The helical site on the flagellar FliJ protein of Acetobacter orientalis posed a mixed chemical problem. Small alanines and bulky leucines formed an uneven nonpolar strip, bordered by arginines and acidic residues, so a binder had to cover a greasy surface while accommodating charges of both signs.

Target sequence: MNARLRALQALIRLRKMDLDEARSRLSYAMAQETAAQQEVQRLRTEMQQEREQLDVSPASTEAFRNWLPLAENILEKACQELHDAHLVSEQAGAFVVHAKAALQAAEKLLEKQQEQEKIEADRRTQAEMDDLSARCRSAFLELGP

Starting minibinder, 85 residues: SLKKYIRKFKKMLRKNAKRSPKVKRRFAEVMKKPVPPSEFLVDLMIVYEGLFTDMIARGDKSKESQAEIKALKELLKKALEAIIA

Modelled complex:
Amino acid sequence: MNARLRALQALIRLRKMDLDEARSRLSYAMAQETAAQQEVQRLRTEMQQEREQLDVSPASTEAFRNWLPLAENILEKACQELHDAHLVSEQAGAFVVHAKAALQAAEKLLEKQQEQEKIEADRRTQAEMDDLSARCRSAFLELGP
Amino acid sequence: SLKKYIRKFKKMLRKNAKRSPKVKRRFAEVMKKPVPPSEFLVDLMIVYEGLFTDMIARGDKSKESQAEIKALKELLKKALEAIIA
Repeated sequence: MNARLRALQALIRLRKMDLDEARSRLSYAMAQETAAQQEVQRLRTEMQQEREQLDVSPASTEAFRNWLPLAENILEKACQELHDAHLVSEQAGAFVVHAKAALQAAEKLLEKQQEQEKIEADRRTQAEMDDLSARCRSAFLELGP
Repeated sequence: SLKKYIRKFKKMLRKNAKRSPKVKRRFAEVMKKPVPPSEFLVDLMIVYEGLFTDMIARGDKSKESQAEIKALKELLKKALEAIIA
């Protein structure tokens, strides 16, 4: 195996490591985004349930009005956390795409190198066969009838 | 250029290999072999993979260790690309 072929194989191994790392980062980022989405949904459901209880009594209406500004603040922070988690997930996805493209580029170079080596090996074998045939023909002609 | 990248990679790898007796032993074995530069670099890559795996197994999440491992990976990439080019 020649030096270029070995280097390409090593580069492929290294880029597979990069891809695995990028996939792990994406998996973690997606889990964080999902958790943030679930928290936003939980808070929105809580607020809707409390709003639906407004007509039970005047005391429940006053309690809702006192609670609502706090709940809206918490929801706003949760939405910001979701936005931030989404951006991280998007960036992690871009790293996976980049790592996969880099791996594929190295794999194509390996395929090209292997084909070139096969072509050269075939030329060398054909040249040896042609040389052997010429020597055999020459020896036969020298022996005469 | 290839000699420069291999020299830098070897120096950084030796420094980091001291953290693991197994990796240090493997590094010493690789350094004893009289092999061509491209084969030597592949052997050093195997040492790097061992160091990376050892860092993960130890749970080393320090920013310094992660930065050094990443710098080693980038040097290895540059050396491999120089051979391929």

The binder met the site with its third and fourth helices. Helix 3 lay along target A3, R6, A10, R13 and M17, while helix 4 ran from target R4 past A7, L11 and L14 to D18 and E21. All structures and binding effects here, however reasonable they look, were computed rather than measured.

## Mutant 1: K73N

K73N, in helix 4, was predicted to destabilize the complex relative to the starting design. The lysine had rested against target L14 and formed salt bridges with D18 and E21. The mutant could not be placed reliably, but a short, neutral asparagine would presumably lack the reach and charge for those acids.

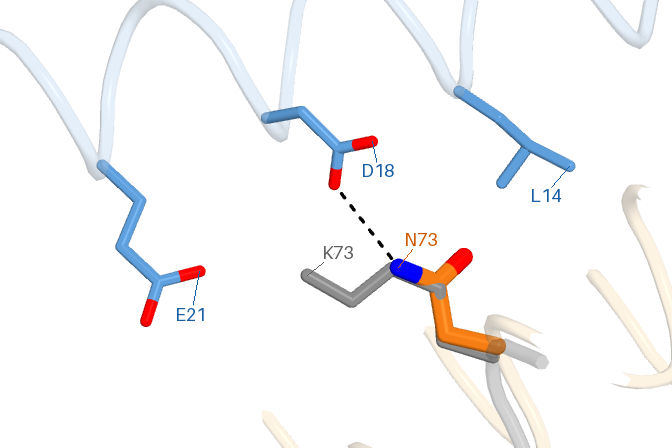
K73N beside target L14, D18 and E21, with the old side chain in gray, the new one in orange and target residues in blue. These views use one predicted model apiece and draw its polar contacts as dashes; the text follows the consensus of the predictions, so the two can differ.

## Mutant 2: E81D

Shortening a helix 4 acid with E81D was predicted to destabilize the complex. The glutamate had paired with target R15. Aspartate kept the charge and may have fallen short of the arginine, though no dependable structure emerged to show this.

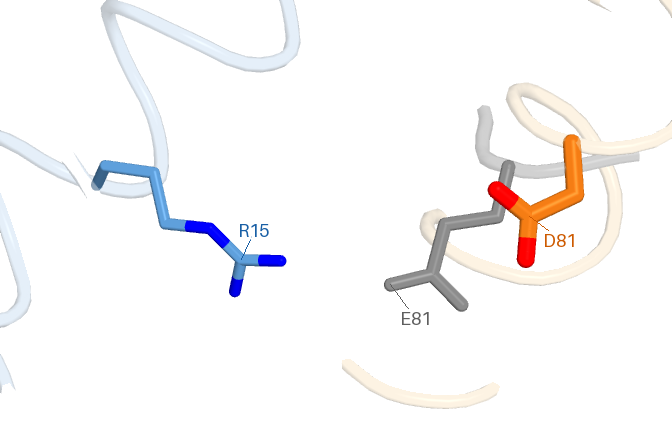
E81D shown with target R15.

## Mutant 3: L80T

The prediction for L80T was a less stable complex. From helix 4, the leucine had covered target A7, A10 and L11. The mutant's binding geometry was uncertain; a polar, beta-branched threonine plausibly suited neither that nonpolar patch nor its own helix.

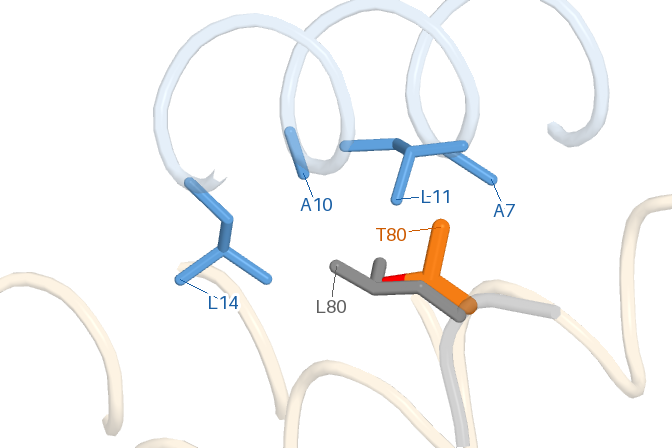
L80T with target A7, A10, L11 and L14.

## Mutant 4: I84Y

I84Y, near the end of helix 4, was predicted to destabilize the complex, leaving the starting design as the running best. Isoleucine had nestled among target A7, L8 and L11, with a backbone hydrogen bond to R4. Tyrosine may have been too large there, but the mutant gave no trustworthy arrangement to inspect.

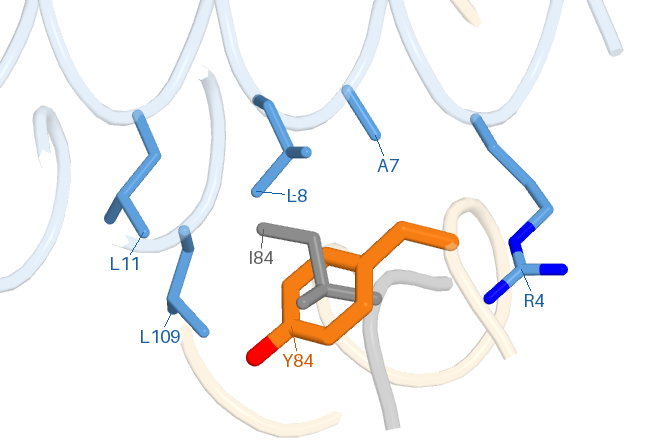
I84Y among target R4, A7, L8, L11 and L109.

## Mutant 5: I46E

I46E, in helix 3, was predicted to stabilize the complex and was carried forward. Neither the isoleucine nor the glutamate held a persistent contact with the target, so contacts did not explain the gain. A general attraction to the arginine-rich site was one possibility.

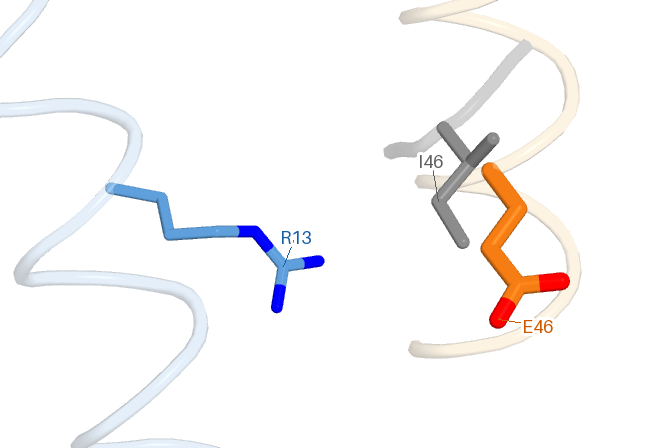
I46E shown with target R13.

## Mutant 6: L72M

Adding L72M was predicted to stabilize the complex further, making I46E+L72M the running best. This helix 4 position had no lasting contact with the target before or after the edit, and the cause remained unclear.

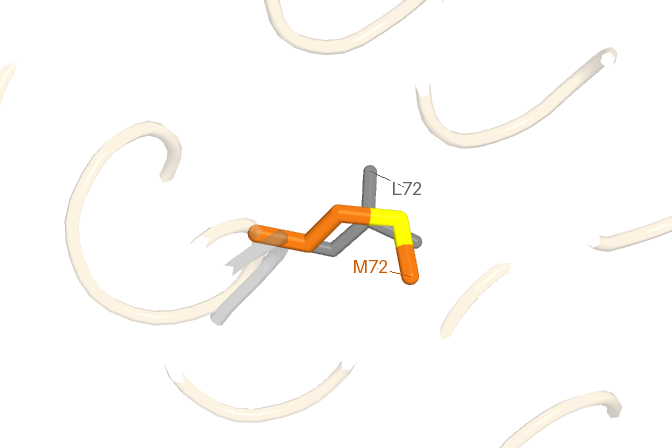
L72M, with no target residue near enough to draw.

## Mutant 7: L80A

L80A was predicted to stabilize the complex greatly, and the running best became I46E+L72M+L80A. Leucine had touched target A7, A10, L11 and L14, whereas alanine met only A7 and L11. On helix 3, binder D43 and E46 gained salt bridges with target R6, and binder V42 reached target A3. Binder M45 lost its packing against target A10, R13 and L14.

Removing bulk probably let the binder settle differently against the site. Since threonine had fared poorly here, albeit in the starting design, the benefit seemed to require a very small, nonpolar, helix-friendly residue.

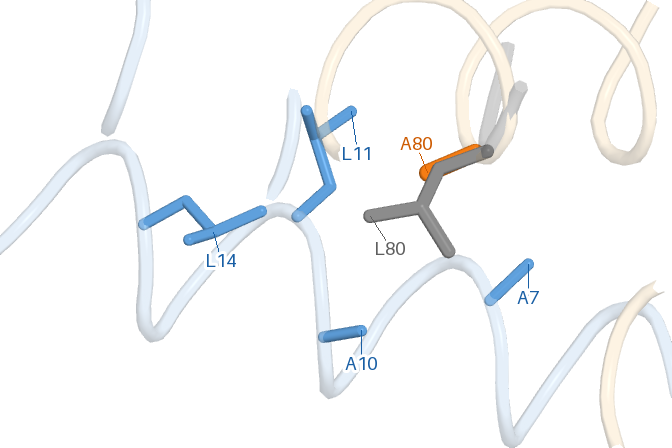
L80A with target A7, A10, L11 and L14.

## Mutant 8: E81D

Tried on the new running best, E81D was again predicted to destabilize the complex. Glutamate had bridged to target R15 and leaned on L11; aspartate lost the bridge and only grazed the leucine. Binder I84 also lost contact with target L11. Length evidently mattered along with charge.

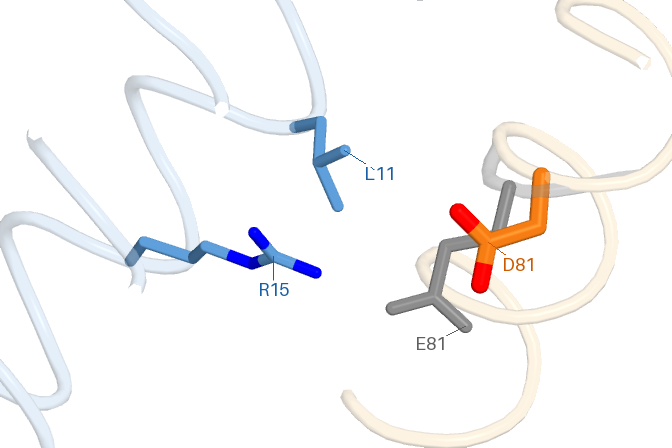
E81D beside target L11 and R15.

## Mutant 9: E39Q

E39Q left the predicted stability about the same and was not kept. Both side chains merely brushed target A3 and R6 from helix 3, suggesting that this charge contributed little.

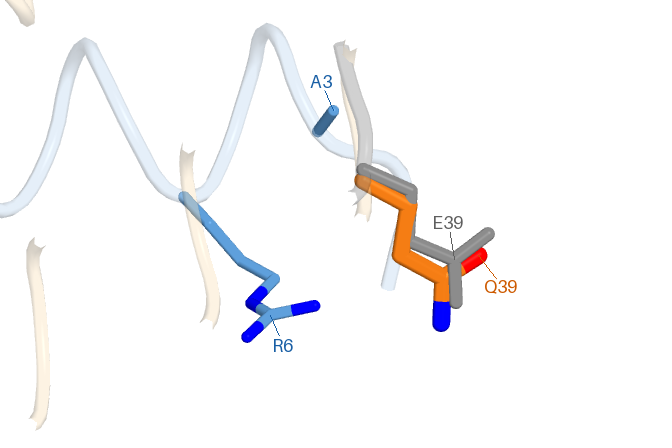
E39Q beside target A3 and R6.

## Mutant 10: K77S

In helix 4, K77S was predicted to destabilize the complex. Lysine had laid its hydrocarbon stem across target L11 and L14 and paired its amine with D18. Serine offered only a hydrogen bond to target R15. Packing also thinned elsewhere, as binder F52 left target L14, and binder E81 and I84 left target L11.

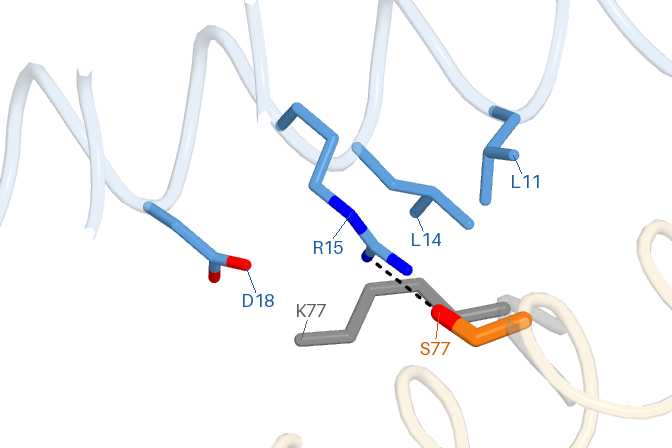
K77S with target L11, L14, R15 and D18.

## Mutant 11: L51A

L51A was predicted to have little effect on the complex, and the running best stood. Neither residue at this helix 3 position engaged the target consistently, which fitted the neutral result.

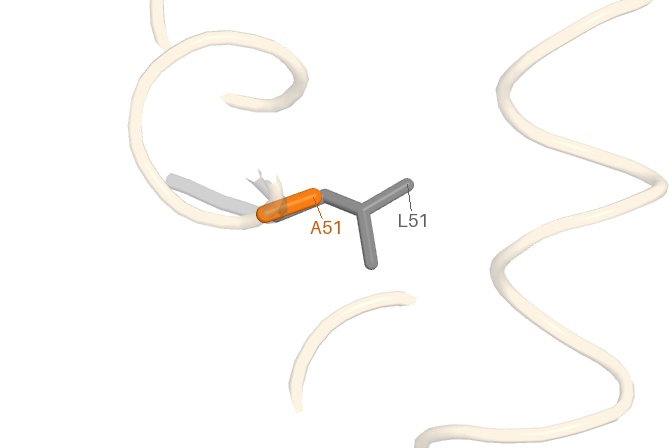
L51A, with no target residue close enough to show.

## Mutant 12: K77F

K77F was predicted to destabilize the complex severely. The ring lay against target L11, L14, R15 and D18 but could not replace the lysine's salt bridge to D18. Binder D43 and E46 lost their bridges to target R6, and binder V42 left target A3. New packing, of binder S38 against target A3 and R6 and of binder M45 against target A10, did not compensate. Together with the serine result, this pointed to a need for a long, positive side chain.

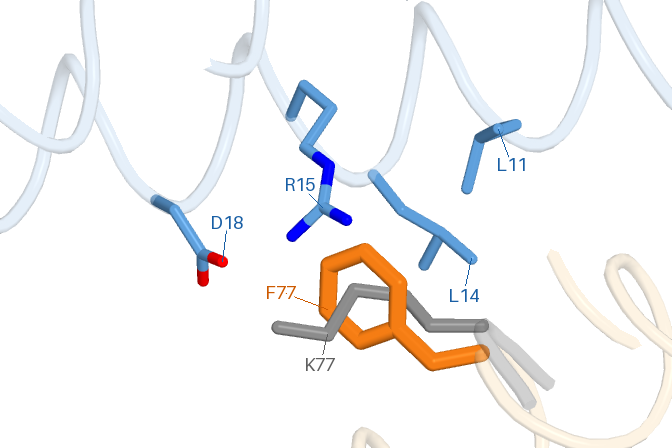
K77F with target L11, L14, R15 and D18.

## Mutant 13: E46Q

With E46Q, predicted stability was essentially unchanged, so glutamate stayed. The salt bridge to target R6 became a hydrogen bond. A neutral polar partner apparently sufficed, perhaps because binder D43 also offered that arginine a negative charge.

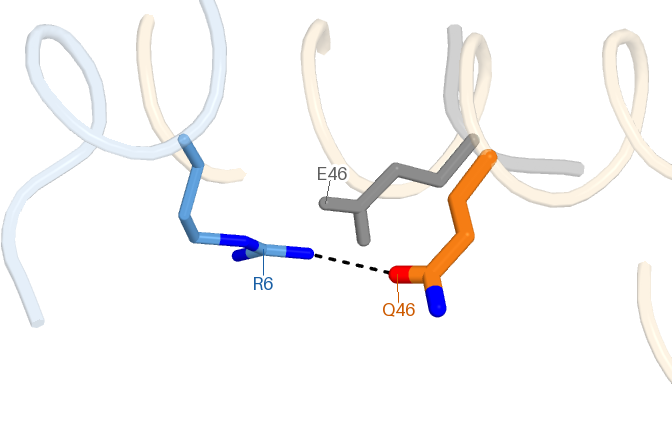
E46Q shown with target R6.

## Mutant 14: E49M

E49M, in helix 3, was predicted neither to stabilize nor to destabilize the complex appreciably, and was not retained. A salt bridge with target R13 gave way to nonpolar contact with A10 and L14, seemingly an even trade.

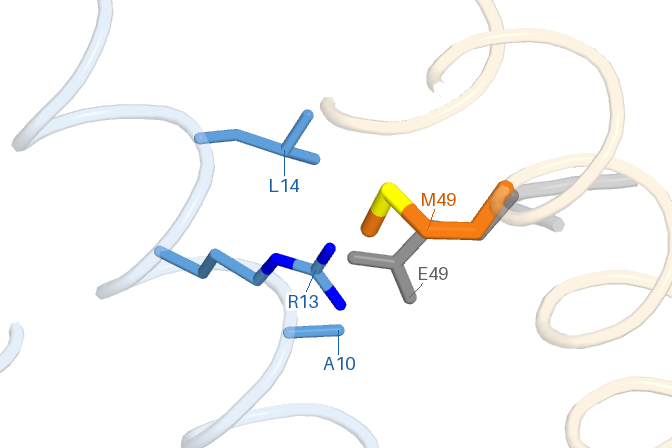
E49M beside target A10, R13 and L14.

## Mutant 15: I83W

A large destabilization was predicted for I83W. The isoleucine, in helix 4, had sat against target A7, and no reliable bound structure was obtained with tryptophan. Helices can approach closely over an alanine, so the indole may have had no room.

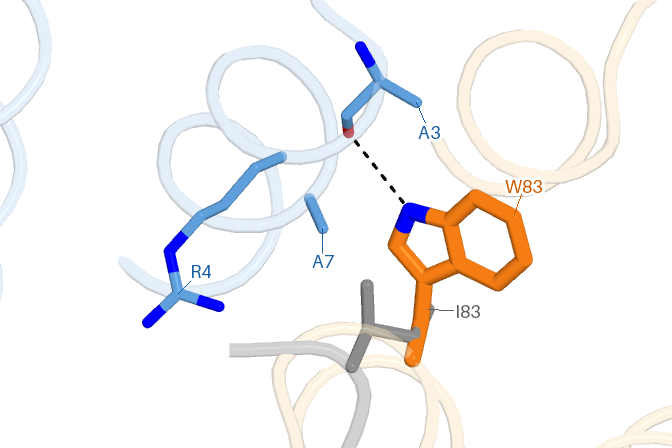
I83W with target A3, R4 and A7.

## Mutant 16: I84D

I84D was predicted to destabilize the complex strongly. Aspartate preserved the backbone hydrogen bond to target R4 and the contact with L8, and even added a salt bridge to R4, but it gave up A7 and L11. The ion pair probably could not repay the lost packing and the cost of a charge beside leucines. Given the tyrosine result, a medium-sized aliphatic residue appeared to fit best.

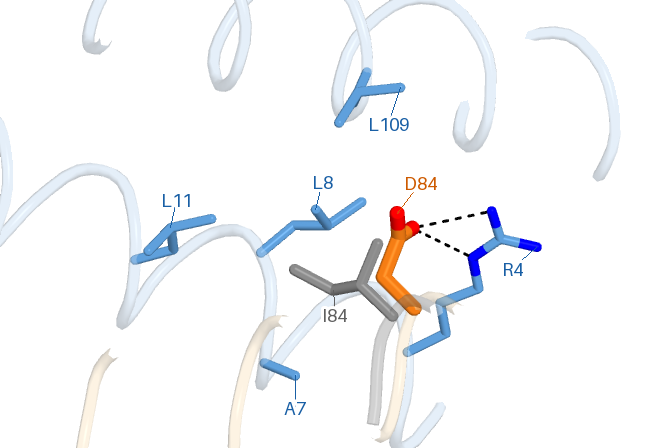
I84D among target R4, A7, L8, L11 and L109.

## Mutant 17: I56V

I56V made no appreciable difference to predicted stability and was not carried forward. The helix 3 isoleucine had only skimmed target M17, so little was likely lost when valine made no regular contact.

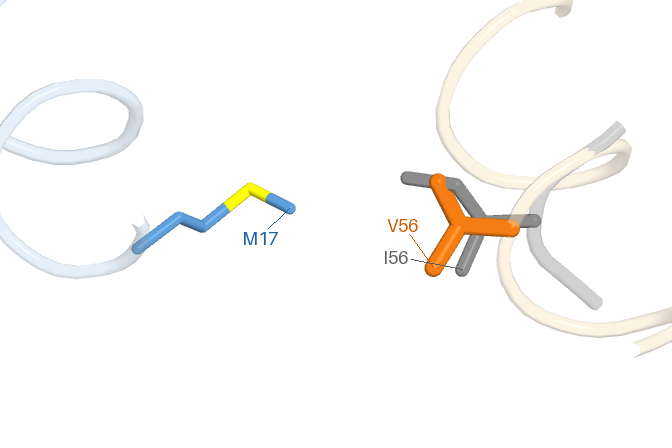
I56V shown with target M17.

## The overall best

The best design was I46E+L72M+L80A, predicted to form a far more stable complex than the start, with a confidently modelled interface.

Final sequence: SLKKYIRKFKKMLRKNAKRSPKVKRRFAEVMKKPVPPSEFLVDLMEVYEGLFTDMIARGDKSKESQAEIKAMKELLKKAAEAIIA

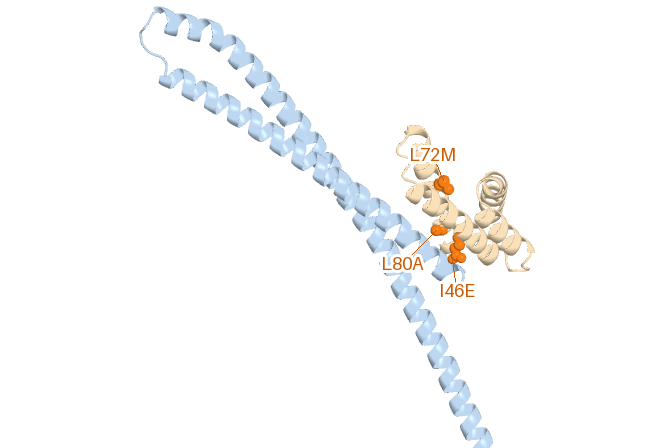
The whole final complex, with the target in pale blue, the binder in pale orange and the side chains of I46E+L72M+L80A as orange spheres.

## What the target wanted

The predictions favored a close nonpolar fit between helix 4 and target A7, L8 and L11, with alanine at binder position 80 and isoleucines at 83 and 84. Binder L76 and F52, neither of them varied, covered target L14. Long charged side chains suited the borders: binder K73 and K77 for the acidic patch of target D18 and E21, and binder E81 for target R15.

Helix 3 appeared more tolerant. Binder D43 and E46 met target R6, with glutamine serving about as well at 46, and position 49 accepted either glutamate or methionine. The edits at binder positions 39, 51 and 56 mattered little, while methionine at 72, on helix 4, was favored without an evident contact.

The predictions argued against shortening or neutralizing the charged contacts of helix 4, placing aromatic rings at 77, 83 or 84, and setting polar side chains against the nonpolar strip at 80 or 84.